# Mutating a nanobody against a bacterial HTH arsR-type domain-containing protein

Target sequence: MSNTPERELAGVFAALGDTTRLALITRLLAAGALTATALSEGQAITRQAIVKHLQVLVSARLVVHERHGKEVLYAVDPRRLEEARAFLTAIAEGWDKALGRLKSLVEAP

Starting nanobody, numbered sequentially along the chain: QLQLVESGGGLVQAGGSMRLSCAASRNIIVYSVGWHRQAPGKQRELVAKIFWRSTDYADSVKGRFTISRDNTKNTVYLQMNSLKVEDTAVYYCAARRNMDDPYYWGQGTQVTVSS

Modelled complex:
């Protein structure tokens, strides 16, 4: 599995680009670790569909998992998510600098 | 990549207590970390594991052994109470990120319980 930093990061954002997977990430961050059974309780989609979404997140290295009894526990990898956050922060800082330059040009006497 | 170093093993009388430590070379918060043991002539068996706040134990050690983790020290502990002669084995620390991954293993520490 040979990846460049850009390819890995693109994979992370592609995995997050889904309503269900964003909701799964949010629930896992709040709870720490949950089973697919717990994640499917009260949901319209099946446990099997939840597992399929979780597998996408695992493949993107956003989620880790381990067996617990007869079930599997899933948790968010905070370091992997922080890499995505750091990238977005860098973009935002670049926009701030560009806007600052534009503001100076517009406000010049 | 990940290195694990066990410590705390030795000789102890039956009924006694002992604590094993597994020091990791990096932060292990996302790892499932566990202790396995191998007695002479027997297969290596899972004793206890911890993943986040969830713990799992072999039936033979439930109520006597406690696994815990200190993420600030990158260390996992196995507290062993009410030790029995059948607990005699080499104890190995093992870690993995995902259930499908091969384990990283420590070198092991000998625990000998005398009657």
């Amino acid at each position: 599995m040979s990846n460049t930093p850009e390819r890995e990061l693109a994979g992370v954002f592609a995995a997050l680009g889904d309503t269900t997977r964003l909701a799964l990430i949010t629930r896992l961050l709040a709870a720490g670790a949950l089973t697919a059974t717990a994640l499917s309780e009260g949901q319209a989609i099946t446990r099997q569909a939840i597992v399929k979404h979780l597998q996408v997140l695992v493949s993107a290295r956003l989620v880790v998992h381990e067996r617990h009894g007869k079930e599997v526990l899933y948790a968010v990898d905070p370091r992997r998510l922080e890499e995505a956050r750091a990238f977005l922060t860098a973009i935002a800082e670049g926009w701030d600098k560009a806007l600052g330059r534009l503001k100076s040009l517009v406000e010049a006497p | 990549q990940l290195q694990l170093v066990e410590s705390g093993g030795g000789l102890v009388q039956a009924g006694g207590s002992m604590r094993l430590s597994c020091a990791a070379s990096r932060n292990i918060i996302v790892y499932s970390v566990g202790w396995h043991r191998q007695a002479p002539g027997k297969q290596r068996e899972l004793v206890a594991k911890i993943f986040w706040r969830s713990t799992d134990y072999a039936d033979s050690v439930k109520g006597r052994f406690t696994i815990s983790r200190d993420n600030t020290k990158n260390t996992v502990y196995l507290q062993m109470n009410s030790l029995k002669v059948e607990d005699t084995a080499v104890y190995y620390c093992a870690a993995r990120r995902n259930m499908d991954d091969p384990y990283y293993w420590g070198q092991g520490t000998q625990v000998t319980v005398s009657s």

All structures and binding effects described here were predicted, and none of the nanobodies was made or tested.

## Valine 30 to methionine, threonine 55 to histidine, methionine 99 to histidine

Predicted affinity fell sharply against the starting nanobody, which remained the reference. In that design, Val30 in CDR1 rested against target Val64, Asp77 and Pro78, Thr55 in CDR2 grazed target His68, and Met99 in CDR3 paired its backbone with that of target His65. The mutant could not be placed reliably, so disturbed packing at positions 30 and 99 was only a possible explanation.

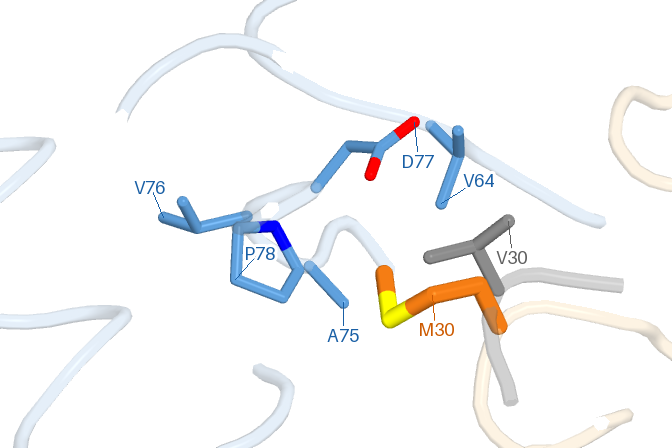
Valine 30 to methionine, with the old side chain in gray, the new one in orange, and target residues including Val64, Asp77 and Pro78 in blue. In every panel, a dashed line is a polar contact in that particular model; the discussion ignores those that don't recur across predictions.

## Tryptophan 52 to arginine, arginine 97 to phenylalanine, methionine 99 to threonine

This mutant had weaker predicted binding and was dropped. In CDR2, Arg52 kept the tryptophan's contacts with target Ala33 and Ala75 and added a hydrogen bond to the Val76 backbone. Phe97 in CDR3, like the arginine, only skimmed the target. Thr99 kept the backbone pairing but traded packing against target His65, Glu66 and Val72 for contacts with Arg67. That trade may have contributed, as may the lost contacts of binder Val30 and Asp56 with target Val64 and Gly69, respectively.

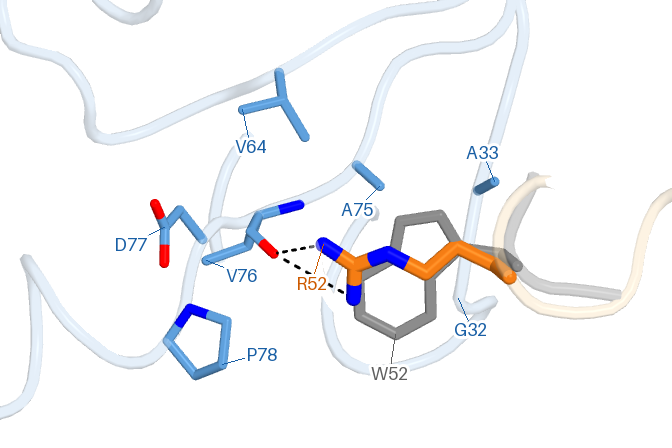
Tryptophan 52 to arginine, with target Ala33, Ala75 and Val76.

## Phenylalanine 51 to proline, serine 54 to threonine, arginine 96 to glutamine

Predicted binding was far weaker, and the reference stood. Phe51 in CDR2 had covered target Val64, His65, Glu66, Leu73 and Ala75, while Arg96 in CDR3 had formed a salt bridge with target Glu66. Binder Ser54 had been peripheral. No dependable complex emerged, but removing both a central aromatic ring and a complementary charge was a plausible cause.

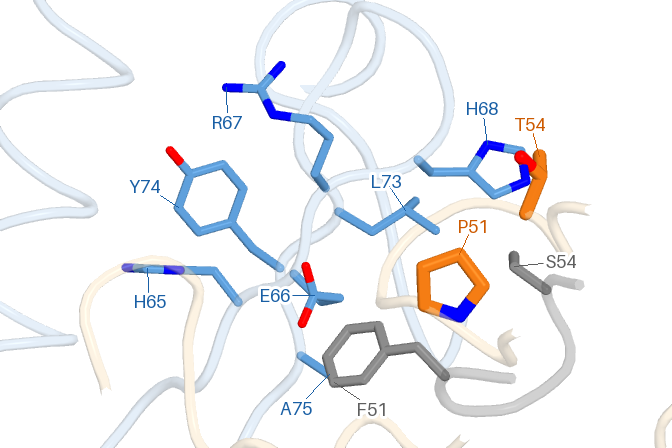
Phenylalanine 51 to proline and serine 54 to threonine, overlaid on the reference pose with target Glu66, His68 and Leu73.

## Arginine 97 to glutamate, methionine 99 to phenylalanine, proline 102 to glycine

A large fall in predicted affinity ruled out these CDR3 mutations. Glu97 gained a salt bridge with target Arg79 but also sat near the like charge of Asp77. Phe99 retained the backbone pairing and packing while losing another hydrogen bond to target His65, and binder Asp56 lost its bond to target Gly69. Position 102 made no lasting contact with either side chain. Charge repulsion or a more flexible loop could have outweighed the new salt bridge.

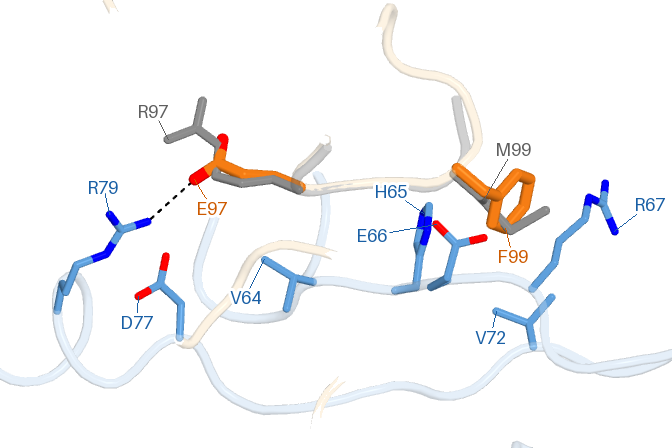
Methionine 99 to phenylalanine and arginine 97 to glutamate, with target His65, Val72, Asp77 and Arg79.

## Serine 32 to valine, threonine 55 to leucine, arginine 97 to valine

The mutant was predicted to bind much more weakly and was not kept. Ser32 in CDR1 had hydrogen-bonded to target Glu66, which a valine side chain cannot do. Binder Thr55 and Arg97 had made only glancing contacts, so the missing hydroxyl was a reasonable suspect, although the modelled complex was too uncertain to confirm it.

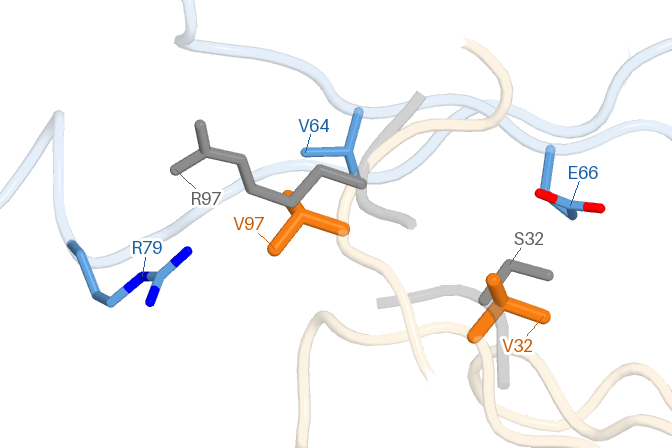
Arginine 97 to valine and serine 32 to valine, with target Val64, Glu66 and Arg79.

## Tryptophan 52 to arginine, aspartate 56 to serine, methionine 99 to glutamate

Predicted affinity fell steeply, leaving the reference unchanged. Binder Trp52 had lain against target Ala33 and Ala75, and Asp56 in CDR2 had hydrogen-bonded to the target Gly69 backbone. The new contacts could not be established. In the old arrangement, however, Glu99 would have put a negative charge beside target Glu66, where neutral methionine had packed.

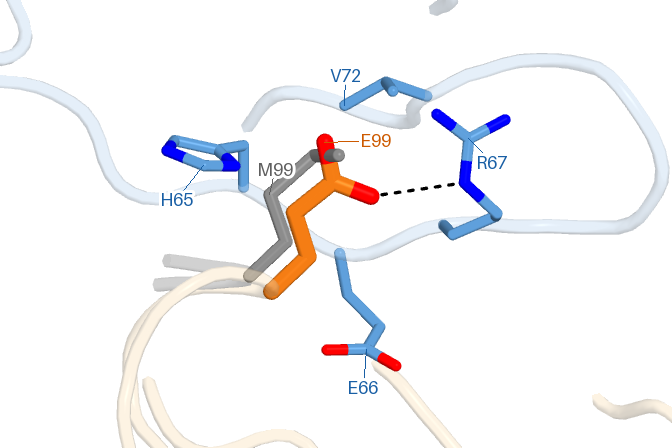
Methionine 99 to glutamate, with target His65, Glu66, Arg67 and Val72.

## Asparagine 27 to aspartate, serine 32 to arginine, tryptophan 52 to isoleucine

Much weaker predicted binding eliminated this mutant, which had no reliable placement on the target. Asn27 in CDR1 had only brushed target Arg79. Binder Arg32 offered the right charge for target Glu66 but may have been too large for the serine's space, while Ile52 offered less surface than tryptophan to target Ala33 and Ala75.

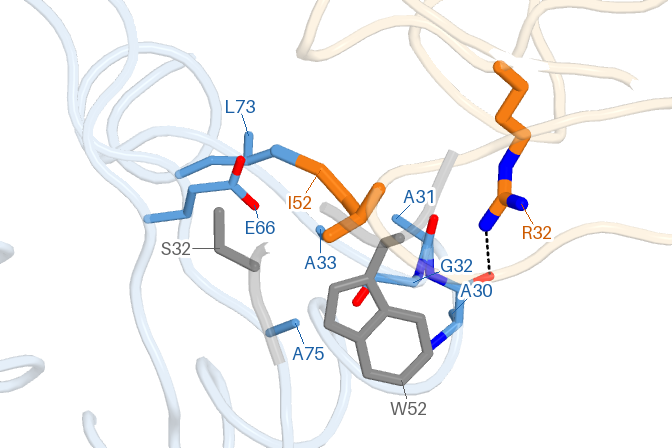
Tryptophan 52 to isoleucine and serine 32 to arginine, with target Ala33, Glu66 and Ala75.

## Valine 30 to alanine, serine 32 to aspartate, serine 54 to aspartate

The reference was retained after predicted affinity fell a long way. Binder Ala30 shortened a side chain that had touched target Val64, Asp77 and Pro78, and Asp54 added charge near target His68 and Leu73. Binder Asp32 replaced a hydrogen-bond partner of target Glu66 with a group likely to repel it. These remained inferences, since the mutant's binding geometry was unresolved.

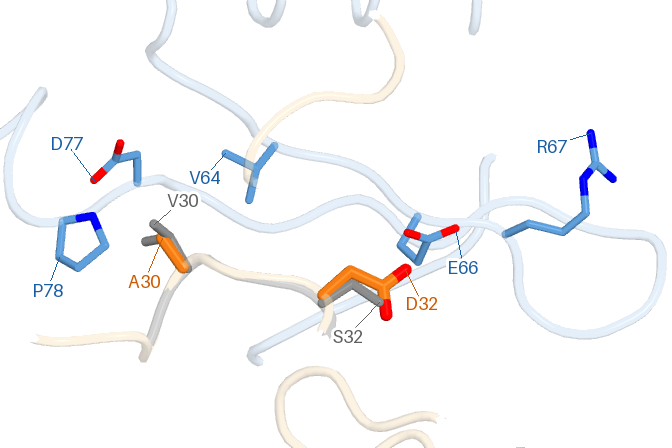
Valine 30 to alanine and serine 32 to aspartate, overlaid on the reference pose with target Val64, Glu66 and Asp77.

## Tryptophan 52 to arginine, arginine 97 to tyrosine, tyrosine 103 to aspartate

Predicted affinity rose, and this mutant became the reference with all three mutations. Where Arg97 had hardly engaged the target, Tyr97 packed against target Val64 and Asp77 and hydrogen-bonded to Asp77 and the Arg61 backbone. Binder Arg52 kept contact with target Ala75, gave up Ala33 and bonded to the Val76 backbone. Position 103 in CDR3 stayed out of steady contact. Elsewhere, binder Lys49 gained packing against target Glu66, and binder Val30 lost it against target Val64.

Arg52 had already appeared in two mutants with weaker predicted binding. Tyr97, combining a ring with a hydroxyl, was therefore the likelier source of the gain, though it was not tested alone.

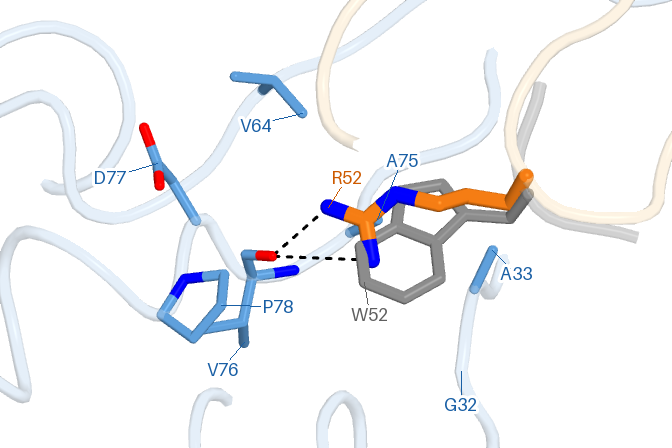
Tryptophan 52 to arginine, with target Gly32, Ala33, Ala75 and Val76.

## Valine 30 to lysine, phenylalanine 51 to leucine, threonine 55 to histidine

Against the new reference, predicted binding was far weaker, and the mutations were discarded. Binder Val30 had touched target Asp77, and binder Thr55 had lain at the edge of the interface. Leu51 preserved hydrophobicity but lacked the flat ring that had spanned the target's strands, a loss that a lysine near Asp77 may have been unable to offset. No trustworthy complex was available to check this.

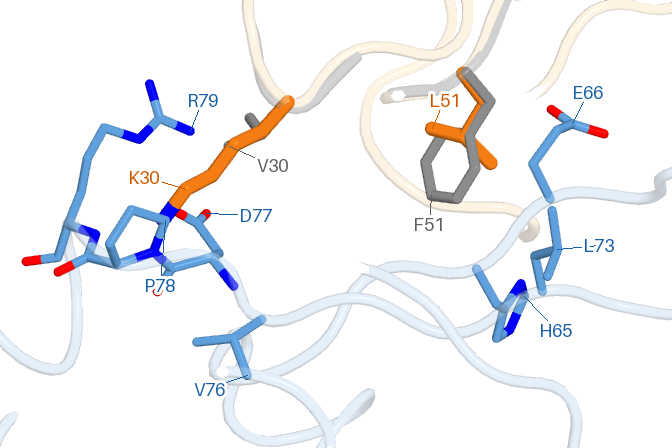
Phenylalanine 51 to leucine and valine 30 to lysine, overlaid on the reference pose with target Glu66, Leu73 and Asp77.

## Phenylalanine 51 to leucine, methionine 99 to asparagine, aspartate 100 to leucine

This combination lowered predicted affinity greatly and was set aside. Binder Phe51 and Met99 had both pressed against target His65 and Glu66, whereas Asp100 in CDR3 had only grazed His65. The mutant's position was uncertain, but shrinking two side chains on the same target strand probably removed useful packing.

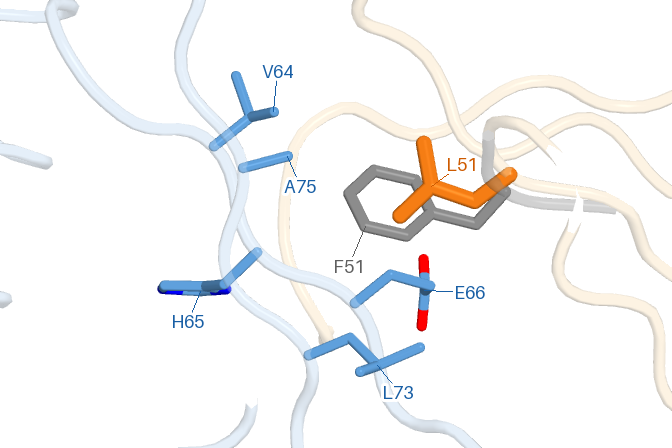
Phenylalanine 51 to leucine, overlaid on the reference pose with target Val64, His65, Glu66, Leu73 and Ala75.

## Valine 30 to threonine, arginine 52 to isoleucine, tyrosine 97 to serine

Predicted binding became much weaker, so the reference held. Binder Ser97 lost the tyrosine's hydrogen bonds and scarcely reached target Val64. Binder Ile52 still touched target Ala75 but made no bond to Val76, and binder Asp56 lost its bond to target Gly69. New hydrogen bonds from binder Thr30 to target Arg79 and from binder Arg53 to the target Ala31 backbone did not compensate. The contacts pointed most strongly to the loss of Tyr97.

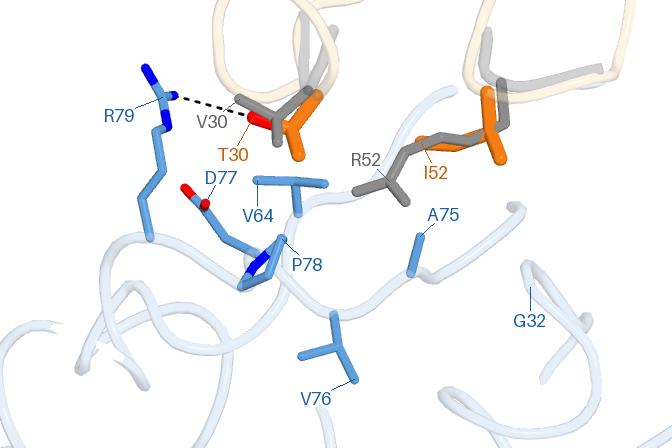
Valine 30 to threonine and arginine 52 to isoleucine, with target Val64, Ala75, Asp77 and Arg79.

## Serine 54 to lysine, tyrosine 97 to phenylalanine, methionine 99 to leucine

Predicted affinity dropped sharply, and nothing was carried forward. Lys54 lengthened a CDR2 side chain near target His68 and Leu73. The other two mutations looked conservative, but Phe97 lacked the hydroxyl suited to target Arg61 and Asp77, and branched Leu99 may have fitted the target strand less well than methionine. Without a credible complex, the cause stayed open.

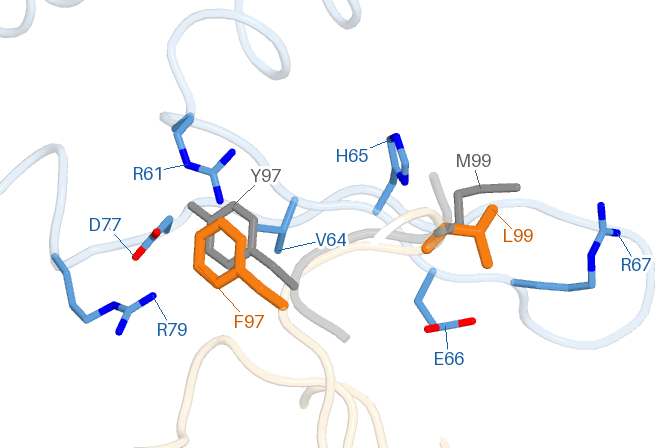
Methionine 99 to leucine and tyrosine 97 to phenylalanine, with target Arg61, His65 and Asp77.

## Lysine 49 to aspartate, tyrosine 97 to tryptophan, methionine 99 to glutamine

The mutant was rejected for far weaker predicted binding. Lys49 in CDR2 had formed a salt bridge with target Glu66 and a hydrogen bond to the Arg67 backbone, so aspartate probably turned attraction into repulsion. Binder Trp97 also removed the tyrosine hydroxyl, and Gln99 made a packing residue polar. The resulting contacts could not be modelled with confidence.

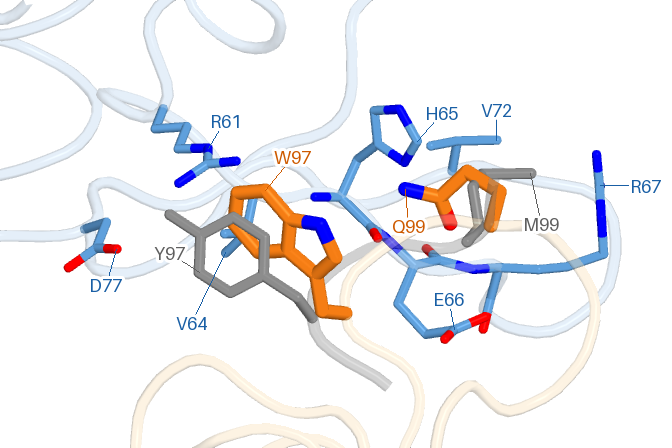
Tyrosine 97 to tryptophan and methionine 99 to glutamine, overlaid on the reference pose with target Arg61, His65, Val72 and Asp77.

## Valine 30 to aspartate, arginine 52 to isoleucine, aspartate 56 to threonine

A steep fall in predicted affinity left the reference in place. Binder Arg52 and Asp56 had bonded to the target backbone at Val76 and Gly69, respectively, and both bonds were put at risk. Binder Asp30 would also have faced the like charge of target Asp77, although no clear binding mode emerged to show this.

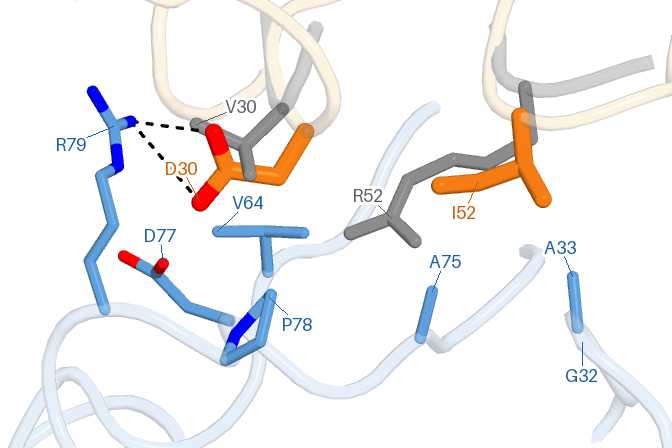
Valine 30 to aspartate and arginine 52 to isoleucine, with target Ala33, Ala75 and Asp77.

## Phenylalanine 51 to threonine, arginine 96 to lysine, tyrosine 97 to tryptophan

Binding was predicted to be much weaker, and the mutant was abandoned. Thr51 removed the binder's central ring, and Trp97 enlarged a side chain that had fitted against target Val64 and Asp77. Binder Lys96 kept the charge, but perhaps not the reach, for the salt bridge to target Glu66. The complex was too poorly defined to separate these possibilities.

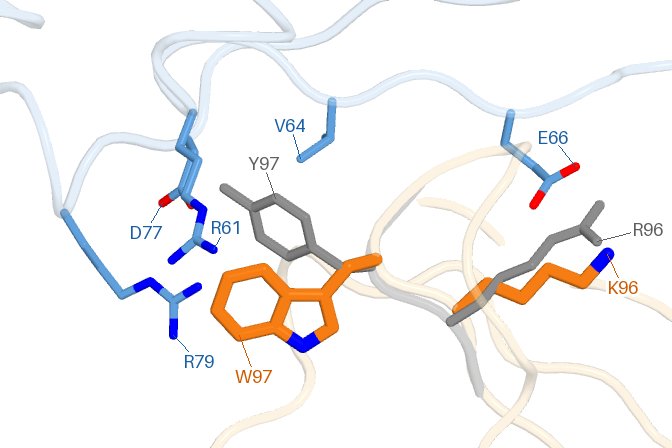
Tyrosine 97 to tryptophan and arginine 96 to lysine, overlaid on the reference pose with target Arg61, Glu66 and Asp77.

## Asparagine 27 to aspartate, arginine 52 to leucine, serine 54 to lysine

Predicted affinity was essentially unchanged, and the reference was kept. Binder Asp27, like the asparagine, only brushed target Arg79. Binder Leu52 lost the bond to target Val76 and most contact with Ala75, while Lys54 settled against target His68 and Leu73, which serine had hardly reached. Binder Asp56 switched its hydrogen bond from target Gly69 to His68. Gains and losses may have cancelled, and the result suggested that Asp27 and Lys54 had not driven the earlier falls.

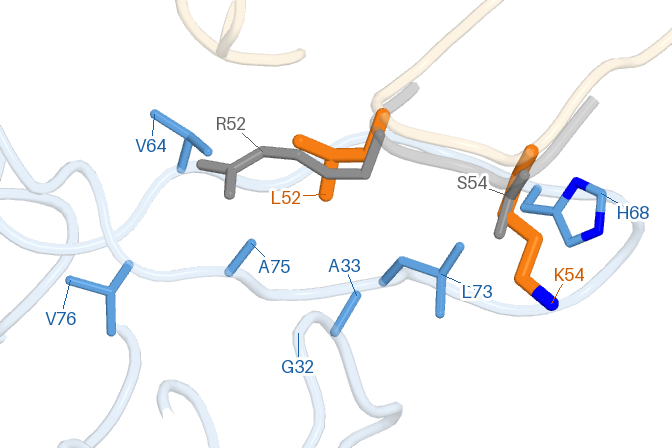
Arginine 52 to leucine and serine 54 to lysine, with target His68, Leu73, Ala75 and Val76.

## Serine 32 to arginine, serine 54 to arginine, asparagine 98 to serine

These mutations made predicted binding far weaker and were not retained. Ser98 shortened a CDR3 side chain that had rested on target His65. Since binder position 54 had accommodated a long, positive lysine, crowding by Arg32 near target Glu66 seemed a likelier problem than Arg54. The mutant gave no dependable geometry to settle the question.

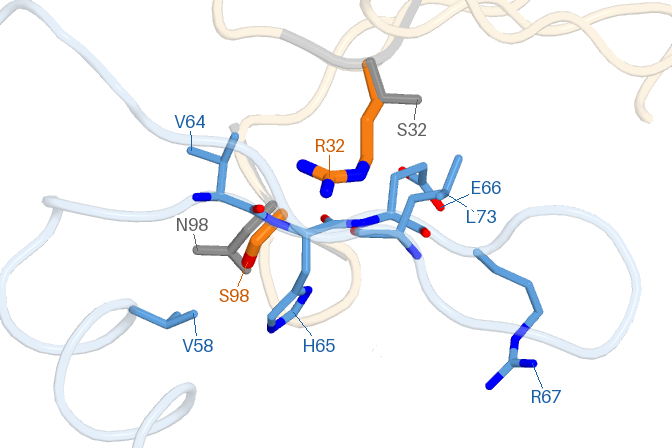
Asparagine 98 to serine and serine 32 to arginine, overlaid on the reference pose with target Val64, His65 and Glu66.

## Serine 54 to tyrosine, asparagine 98 to aspartate, aspartate 101 to glutamate

Predicted binding was stronger, and all three mutations entered the reference. Binder Tyr54 packed against target His68 and Leu73, and Asp98 replaced simple packing with hydrogen bonds to the side chain and backbone of target His65. In CDR3, where Asp101 had made no steady contact, the longer Glu101 formed a salt bridge with target Arg61. Binder Arg53 also bonded to the target Ala31 backbone and binder Asp56 engaged target His68, although binder Phe51 lost contact with His65. Each mutation added plausible interactions, so none could be credited alone.

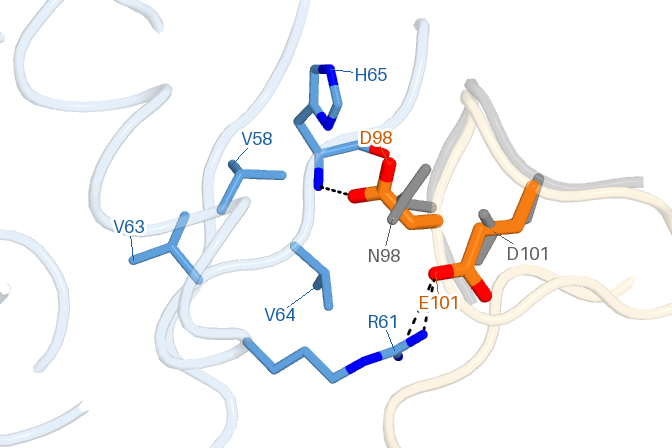
Asparagine 98 to aspartate and aspartate 101 to glutamate, with target Arg61, Val63 and His65.

## The resulting nanobody

This last mutant was the best design, with far stronger predicted binding than the start and a confidently modelled interface. It carried Arg52, Tyr54, Tyr97, Asp98, Glu101 and Asp103.

Final sequence: QLQLVESGGGLVQAGGSMRLSCAASRNIIVYSVGWHRQAPGKQRELVAKIFRRYTDYADSVKGRFTISRDNTKNTVYLQMNSLKVEDTAVYYCAARYDMDEPDYWGQGTQVTVSS

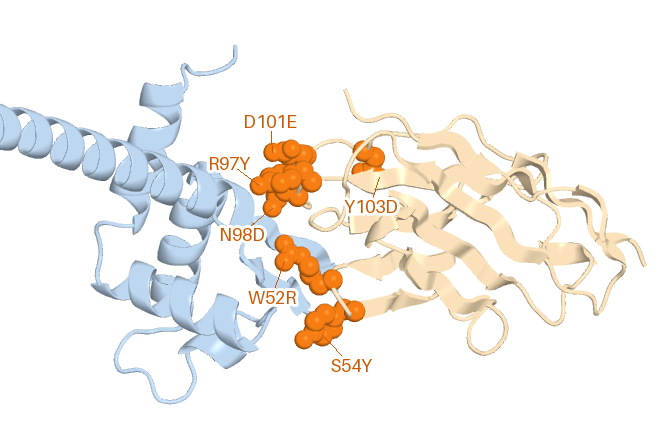
The whole final complex, with the target in pale blue, the binder in pale orange and the side chains that differ from the start as orange spheres.

## What the predictions favored

The favored binder covered the target's strands with CDR2 and CDR3. Its core combined aromatic Phe51 and flexible, nonpolar Met99 with three partners for target Glu66: small, polar Ser32 and positive Lys49 and Arg96. Every mutant that altered one of these had weaker predicted binding, though always alongside other mutations.

Around that core, the predictions favored tyrosine at binder position 97 to pack and hydrogen-bond between target Arg61 and Asp77, a large side chain at 54 over target His68 and Leu73, and acidic residues at 98 and 101 facing target His65 and Arg61. Binder Arg52 and Asp56 supplied bonds to the target backbone, although Arg52 appeared replaceable when position 54 gained packing.

The changes to avoid, by inference, were negative charge beside target Glu66 or Asp77, bulk at binder position 32, loss of the ring at 51, and loss of the tyrosine hydroxyl at 97.